# Mutating a nanobody against the ribonuclease P protein component from Prevotellaceae

Target: MFPLRVVYLLTDQPDGDLQHVVPVKMMVSVSKRHFKRAVKRNRVKRQVREAYRQNKEIVVSSMADSPNRQLLLGFIWMSDELHDTDTVERSMQVLLKRVADKL

Starting nanobody, numbered sequentially along the chain: QVQLAESGGGLVQPGGSLRLSCSASGGDFIWYEFGWYRQAPGKQRELVASIFGFGNSYTNYADSVKGRFTISRDNVEKRVYLEMNNLKPEDTAVYYCNAELNDDDYWGQGTQVTVSS

All structures and effects described here come from a model's predictions and have not been verified by measurement.

## Round 1: Y58K

The binder's Y58, in CDR2, rests against the target's R5, I76 and M78. Would Y58K be preferred over the starting design?

No, the starting design is predicted to bind better. The variant has no reliable placement on the target. Lysine probably covers the greasy I76 and M78 poorly and brings positive charge near R5.

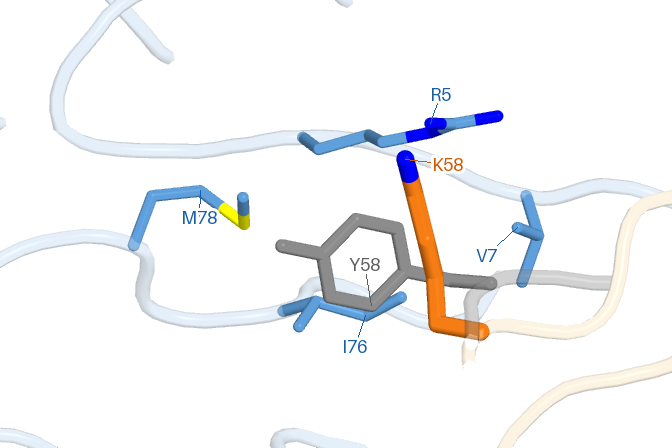
Y58K beside target R5, V7, I76 and M78, with the old side chain gray, the new one orange and target residues blue. Here and below, any dashes link polar atoms that lie close in one sampled model; the text counts only contacts that most of the models share.

## Round 2: E33L

In CDR1, E33 hydrogen-bonds to the target's S29. What happens to binding with E33L?

Predicted binding improves, and the mutation is kept. Leucine gives up the hydrogen bond and lies against the target's S31. A neutral side chain may be easier to bury here than a charged one.

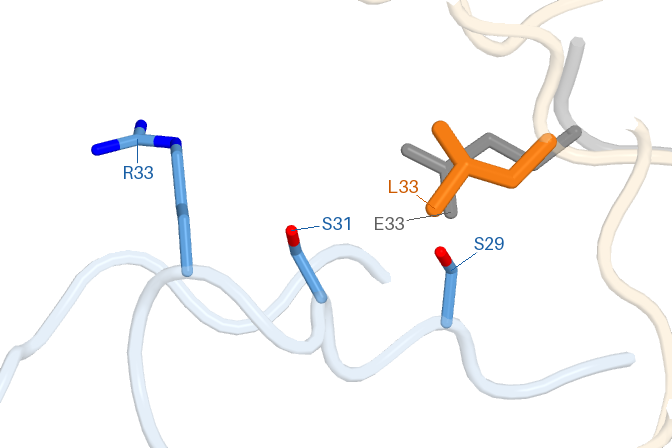
E33L with target S29, S31 and R33.

## Round 3: G53L, N56K, S57I and Y58N

In CDR2, G53 and S57 graze the target's V7, N56 touches V7 and hydrogen-bonds to the Y8 backbone, and Y58 meets R5 and I76. What do these four mutations do to affinity?

They sharply reduce predicted affinity, and the model cannot place the binder with confidence. Losing the tyrosine ring may contribute, but the four effects cannot be separated.

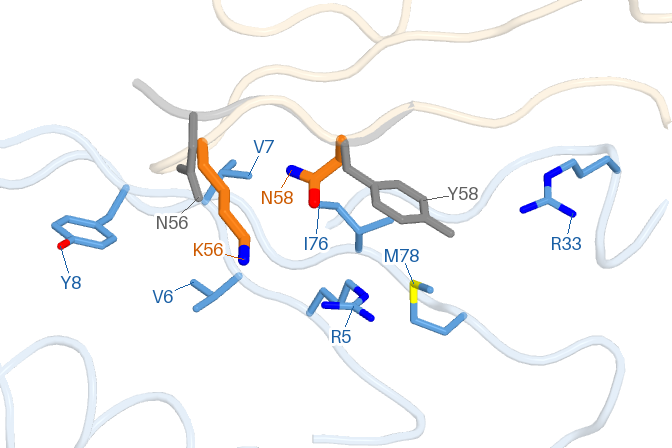
Y58N and N56K, overlaid on the earlier pose, near target R5, V7, Y8 and I76.

## Round 4: F52M, F54V, G55D and Y58R

The binder's F52, F54 and Y58 cover target strand residues including V7, L9, L72 and I76, while G55 skims Y8 and L9. Can this variant be ordered without fear of losing binding?

No, binding is expected to drop steeply. No dependable pose emerges. Removing three aromatic rings while adding two charges plausibly spoils the fit to this largely hydrophobic surface.

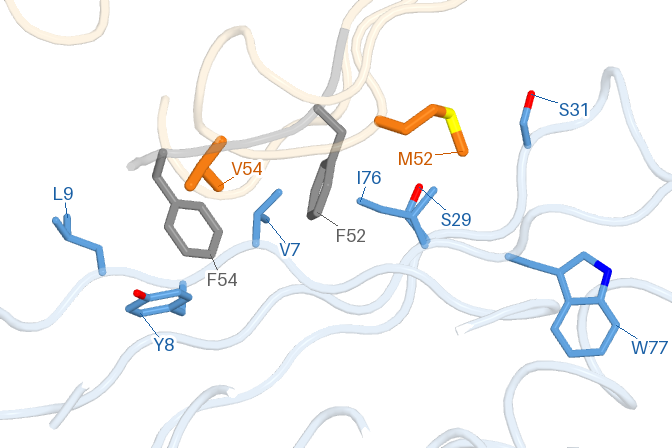
F52M and F54V, overlaid on the earlier pose, near target V7, Y8, L9 and I76.

## Round 5: D105E

In CDR3, D105 forms a salt bridge with the target's K32. Does D105E represent an improvement?

Yes, a predicted improvement, and it joins E33L in the best design so far. The longer glutamate keeps the bridge and also lies along K32. The binder's E100 gains hydrogen bonds to the target's S31 and K32 backbone, which may help offset a few contacts lost elsewhere.

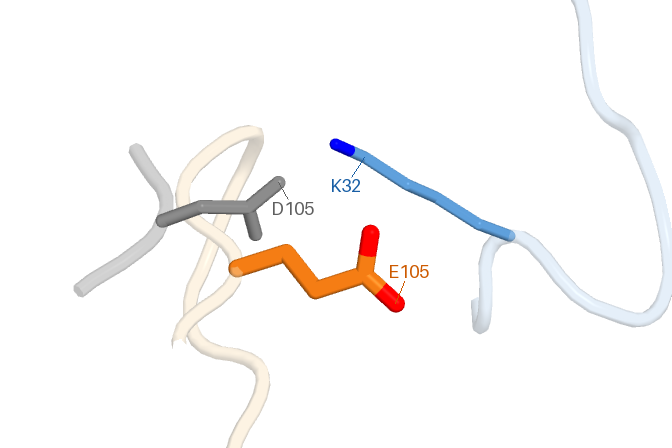
D105E with target K32.

## Round 6: S50D

S50, in CDR2, only brushes the target's R33. Does S50D do anything to binding?

Not really: it is about neutral in the model and is not kept. Aspartate forms a salt bridge with R33, but the cost of shedding water from both charges may cancel the gain.

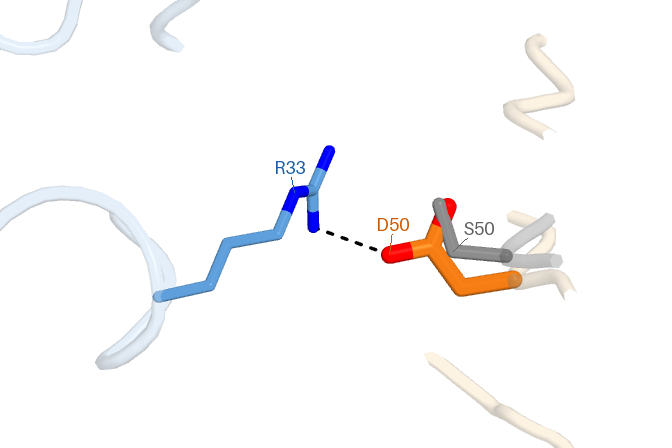
S50D with target R33.

## Round 7: L33E, Y58L, L101I and E105Q

The binder's L33 lightly touches the target's S29, S31 and I76. Y58 meets R5 and I76, L101 meets M27, and E105 pairs with K32. Would this variant be preferred over the best design so far?

No, its predicted binding is far weaker, and its placement is uncertain. It reverses a helpful mutation and removes both a ring and a charge, any of which could contribute.

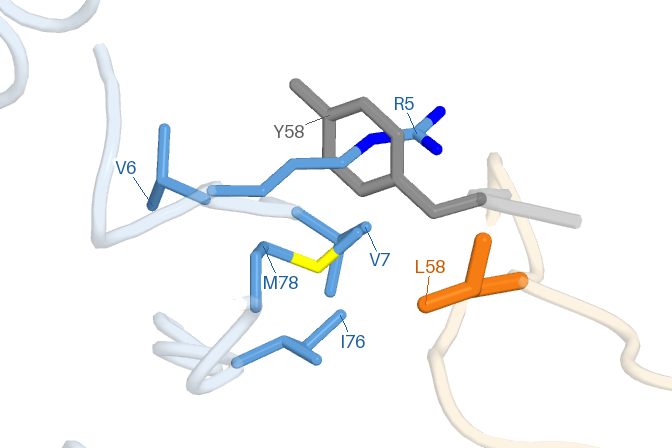
Y58L near target R5, V7, I76 and M78.

## Round 8: L33F

The binder's L33 sits at the edge of the target's S29, S31 and I76. What happens to binding with L33F?

Predicted binding deteriorates badly. Phenylalanine presses against S29, and the binder's E100 loses its hold on S31 and the K32 backbone. The ring may be too bulky for a space that suits leucine.

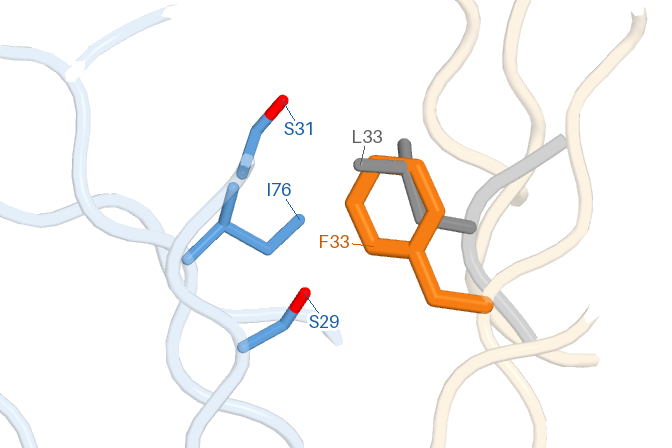
L33F with target S29, S31 and I76.

## Round 9: N56V

N56, in CDR2, now makes only faint contact with the target's V7 and Y8. What does N56V do to affinity?

It greatly reduces predicted affinity. Valine still grazes V7, so the contacts do little to explain the drop. A branched side chain might disturb the loop's shape.

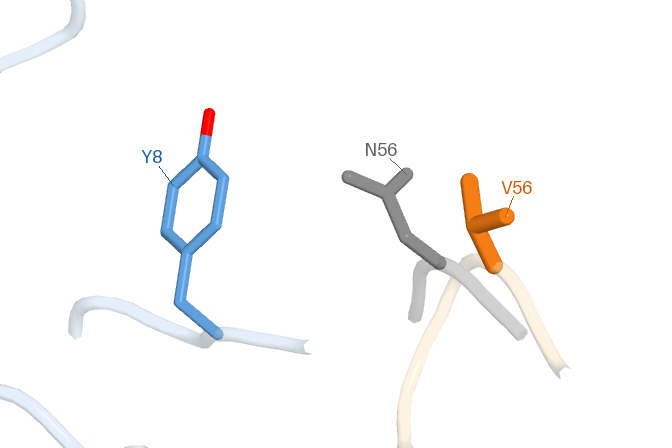
N56V with target Y8.

## Round 10: L33G, S50N, F52L and Y58M

The binder's L33 and S50 touch the target only lightly, while F52 covers the target's V7, S29, G74 and I76, and Y58 meets R5 and I76. Is this set safe to order?

No, a large loss of binding is predicted, with no convincing pose. Two rings and a leucine side chain disappear together, probably leaving the interface underfilled.

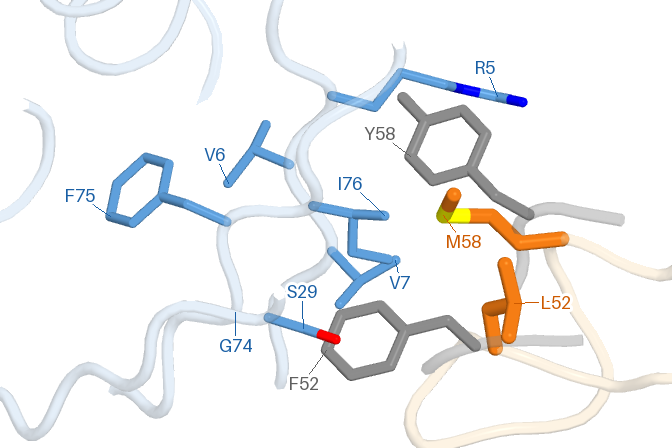
F52L and Y58M near target R5, V7, S29, G74 and I76.

## Round 11: F52W, Y58V, E100D and D103R

The binder's F52 and Y58 flank the target's I76. In CDR3, E100 hydrogen-bonds to S31 and the K32 backbone, while D103 hydrogen-bonds to K32 and forms salt bridges with R41 and K45. Is this variant an improvement?

No, it is a major predicted regression, and the model settles on no pose. Arginine facing a positive patch is one possible cause, though reshaping two rings could matter too.

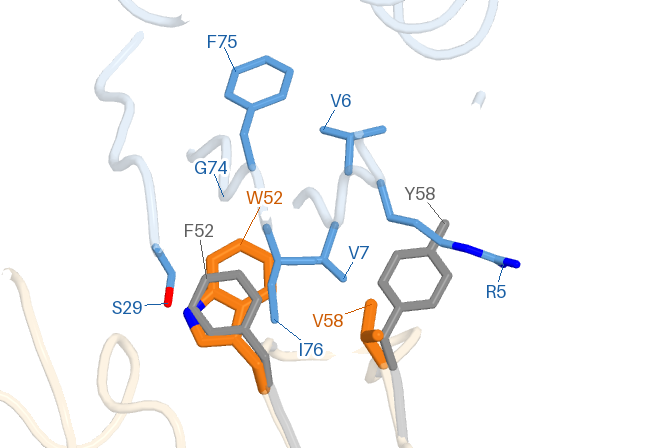
F52W and Y58V, overlaid on the earlier pose, near target R5, V7, S29 and I76.

## Round 12: D103W

The binder's D103 pairs with the target's R41 and K45 and makes a backbone hydrogen bond with K32. Does D103W alone do anything to binding?

Yes, it weakens predicted binding considerably. Tryptophan lies against the target's N42 and R49, but the salt bridges go, as do the binder's E100 contacts with S31 and K32. In this setting, the new packing apparently cannot repay those losses.

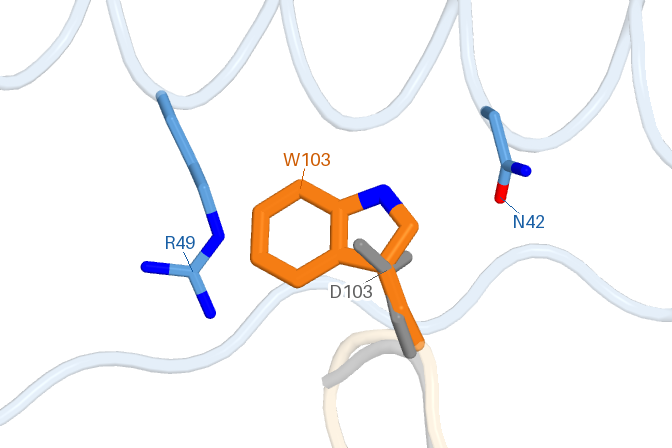
D103W near target N42 and R49, with the old binder overlaid on the new pose.

## Round 13: W31I, F54D, S57I and Y58I

The binder's W31 rests on the target's M27 and L72, F54 covers V7, Y8, L9, L72 and L73, S57 grazes V7, and Y58 meets R5 and I76. Would this variant be preferred?

No, the best design so far is predicted to bind far better. The variant cannot be placed reliably. Aspartate on the hydrophobic patch is a plausible culprit, but it is not tested alone.

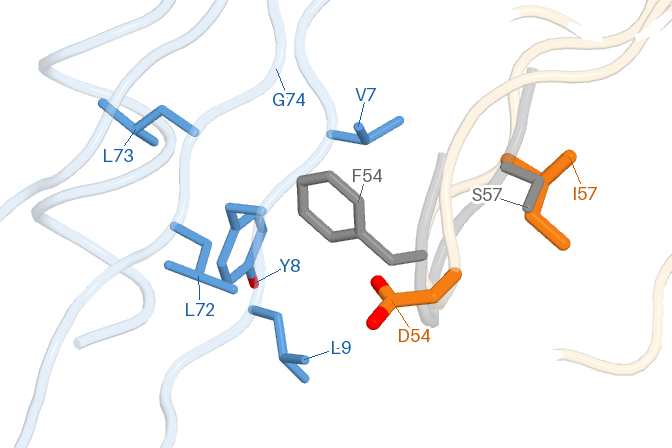
F54D and S57I, overlaid on the earlier pose, near target V7, Y8, L9 and L72.

## Round 14: F52V

The binder's F52 spans the target's V7, S29, G74 and I76. What happens to binding with F52V?

Computed binding falls sharply. Valine keeps only the I76 contact, suggesting that the phenylalanine ring's reach across the strands matters.

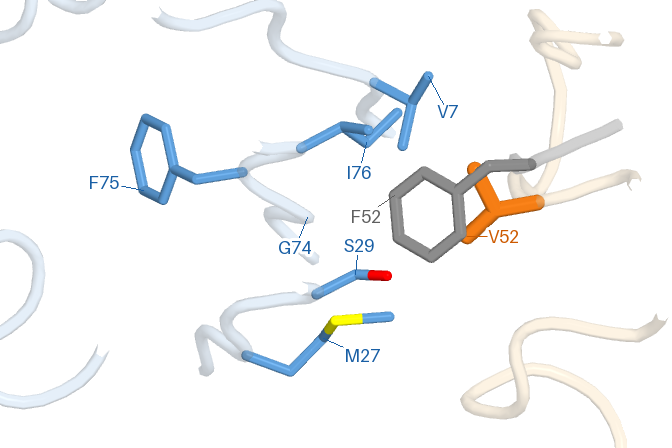
F52V with target V7, S29, G74 and I76.

## Round 15: S50R

The binder's S50 lies just within reach of the target's R33. What does S50R do to affinity?

It cuts predicted affinity substantially. The new arginine crowds against R33, and the binder's E105 stops packing against K32. Repulsion between like charges is the likely reason, since aspartate is tolerated here.

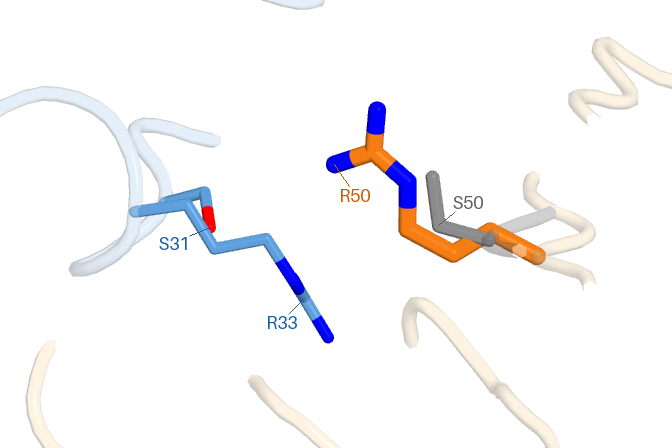
S50R with target S31 and R33.

## Round 16: N102A

N102, in CDR3, has slight contact with the target's K45 and R49. Can N102A be ordered without worry?

No, binding is expected to drop a long way. Alanine makes a backbone hydrogen bond with K45, but the binder's E100 lets go of S31 and K32. The asparagine may help position the loop.

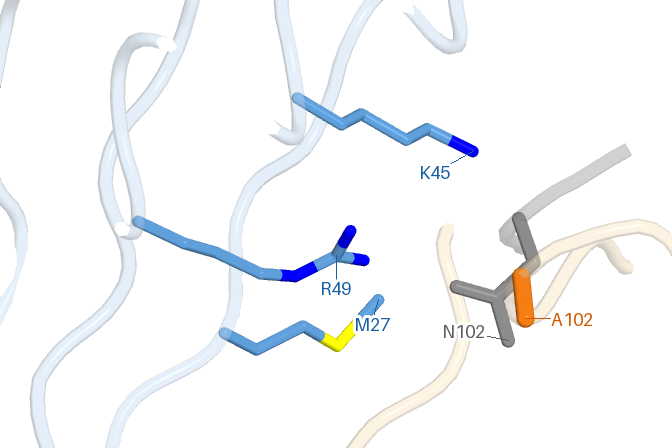
N102A with target M27, K45 and R49.

## Round 17: W31I, S50D, S57V and D103W

The binder's W31 touches the target's M27 and L72, S50 and S57 graze R33 and V7 respectively, and D103 engages K32, R41 and K45. Does this combination improve binding?

Yes, the predicted gain is large, and all four mutations are kept. I31 rests on the target's M27, D50 hydrogen-bonds to S31, and V57 has no lasting contact. W103 lies along the helix residues N42, K45 and R46. The binder's Y37 also gains K32 and F54 gains M27, although F52 leaves V7 and E100 leaves S31.

Alone, S50D is neutral and D103W harmful, so the benefit probably depends on how the mutations fit together.

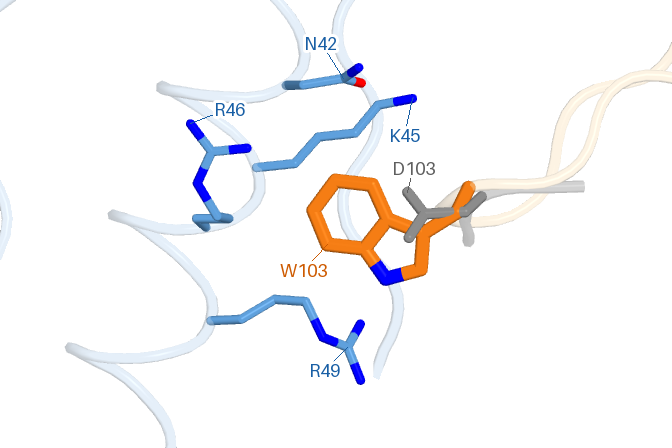
D103W near target N42, K45, R46 and R49, with the old binder overlaid on the new pose.

## Round 18: I31W

The binder's I31, in CDR1, contacts only the target's M27. Does restoring tryptophan do anything to binding?

Yes, it weakens predicted binding, so isoleucine stays. Tryptophan reaches the target's K25, M26, M27 and L72, yet the binder's F54 loses M27. The smaller residue may let F54 settle more closely.

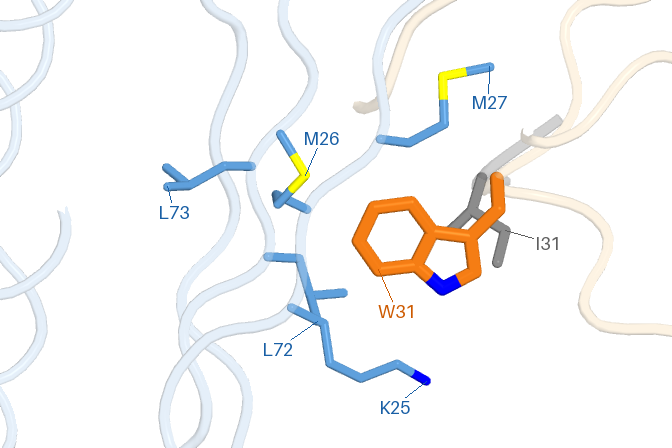
I31W with target K25, M26, M27 and L72.

## What this target wants from a binder

The best design overall comes from round 17. It carries W31I, E33L, S50D, S57V, D103W and D105E, and is predicted to bind far better than the start, with a confidently modelled interface.

Final sequence: QVQLAESGGGLVQPGGSLRLSCSASGGDFIIYLFGWYRQAPGKQRELVADIFGFGNVYTNYADSVKGRFTISRDNVEKRVYLEMNNLKPEDTAVYYCNAELNWDEYWGQGTQVTVSS

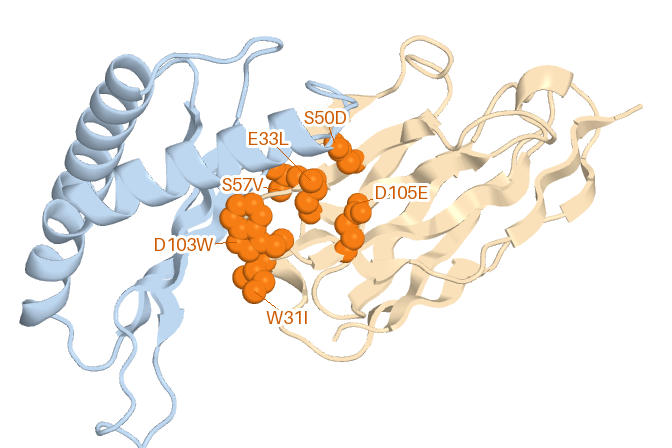
The final complex, with the target pale blue, the binder pale orange and side chains that differ from the start as orange spheres.

On the target's strands, around V7, L9, M27, L72 and I76, the predictions favor keeping the binder's aromatic F52, F54 and Y58, though F54 is never changed alone. At binder positions 31 and 33, they favor medium-sized aliphatic residues over large rings.

Toward the target's S31, K32 and R33 loop, they favor acidic and hydrogen-bonding partners. The binder's E100 and E105 pair with K32, D50 bonds to S31, and the framework adds Y37 against K32 and L47 and D63 against R33. Along the target's helix, the binder's N102 bonds to K45 and R49, while W103 is favored only in the company of the other round 17 mutations.

The predictions argue against positive charge at binder positions 50 and 58, against shrinking F52, and against assuming that lightly touching residues such as N56 and N102 are free to change.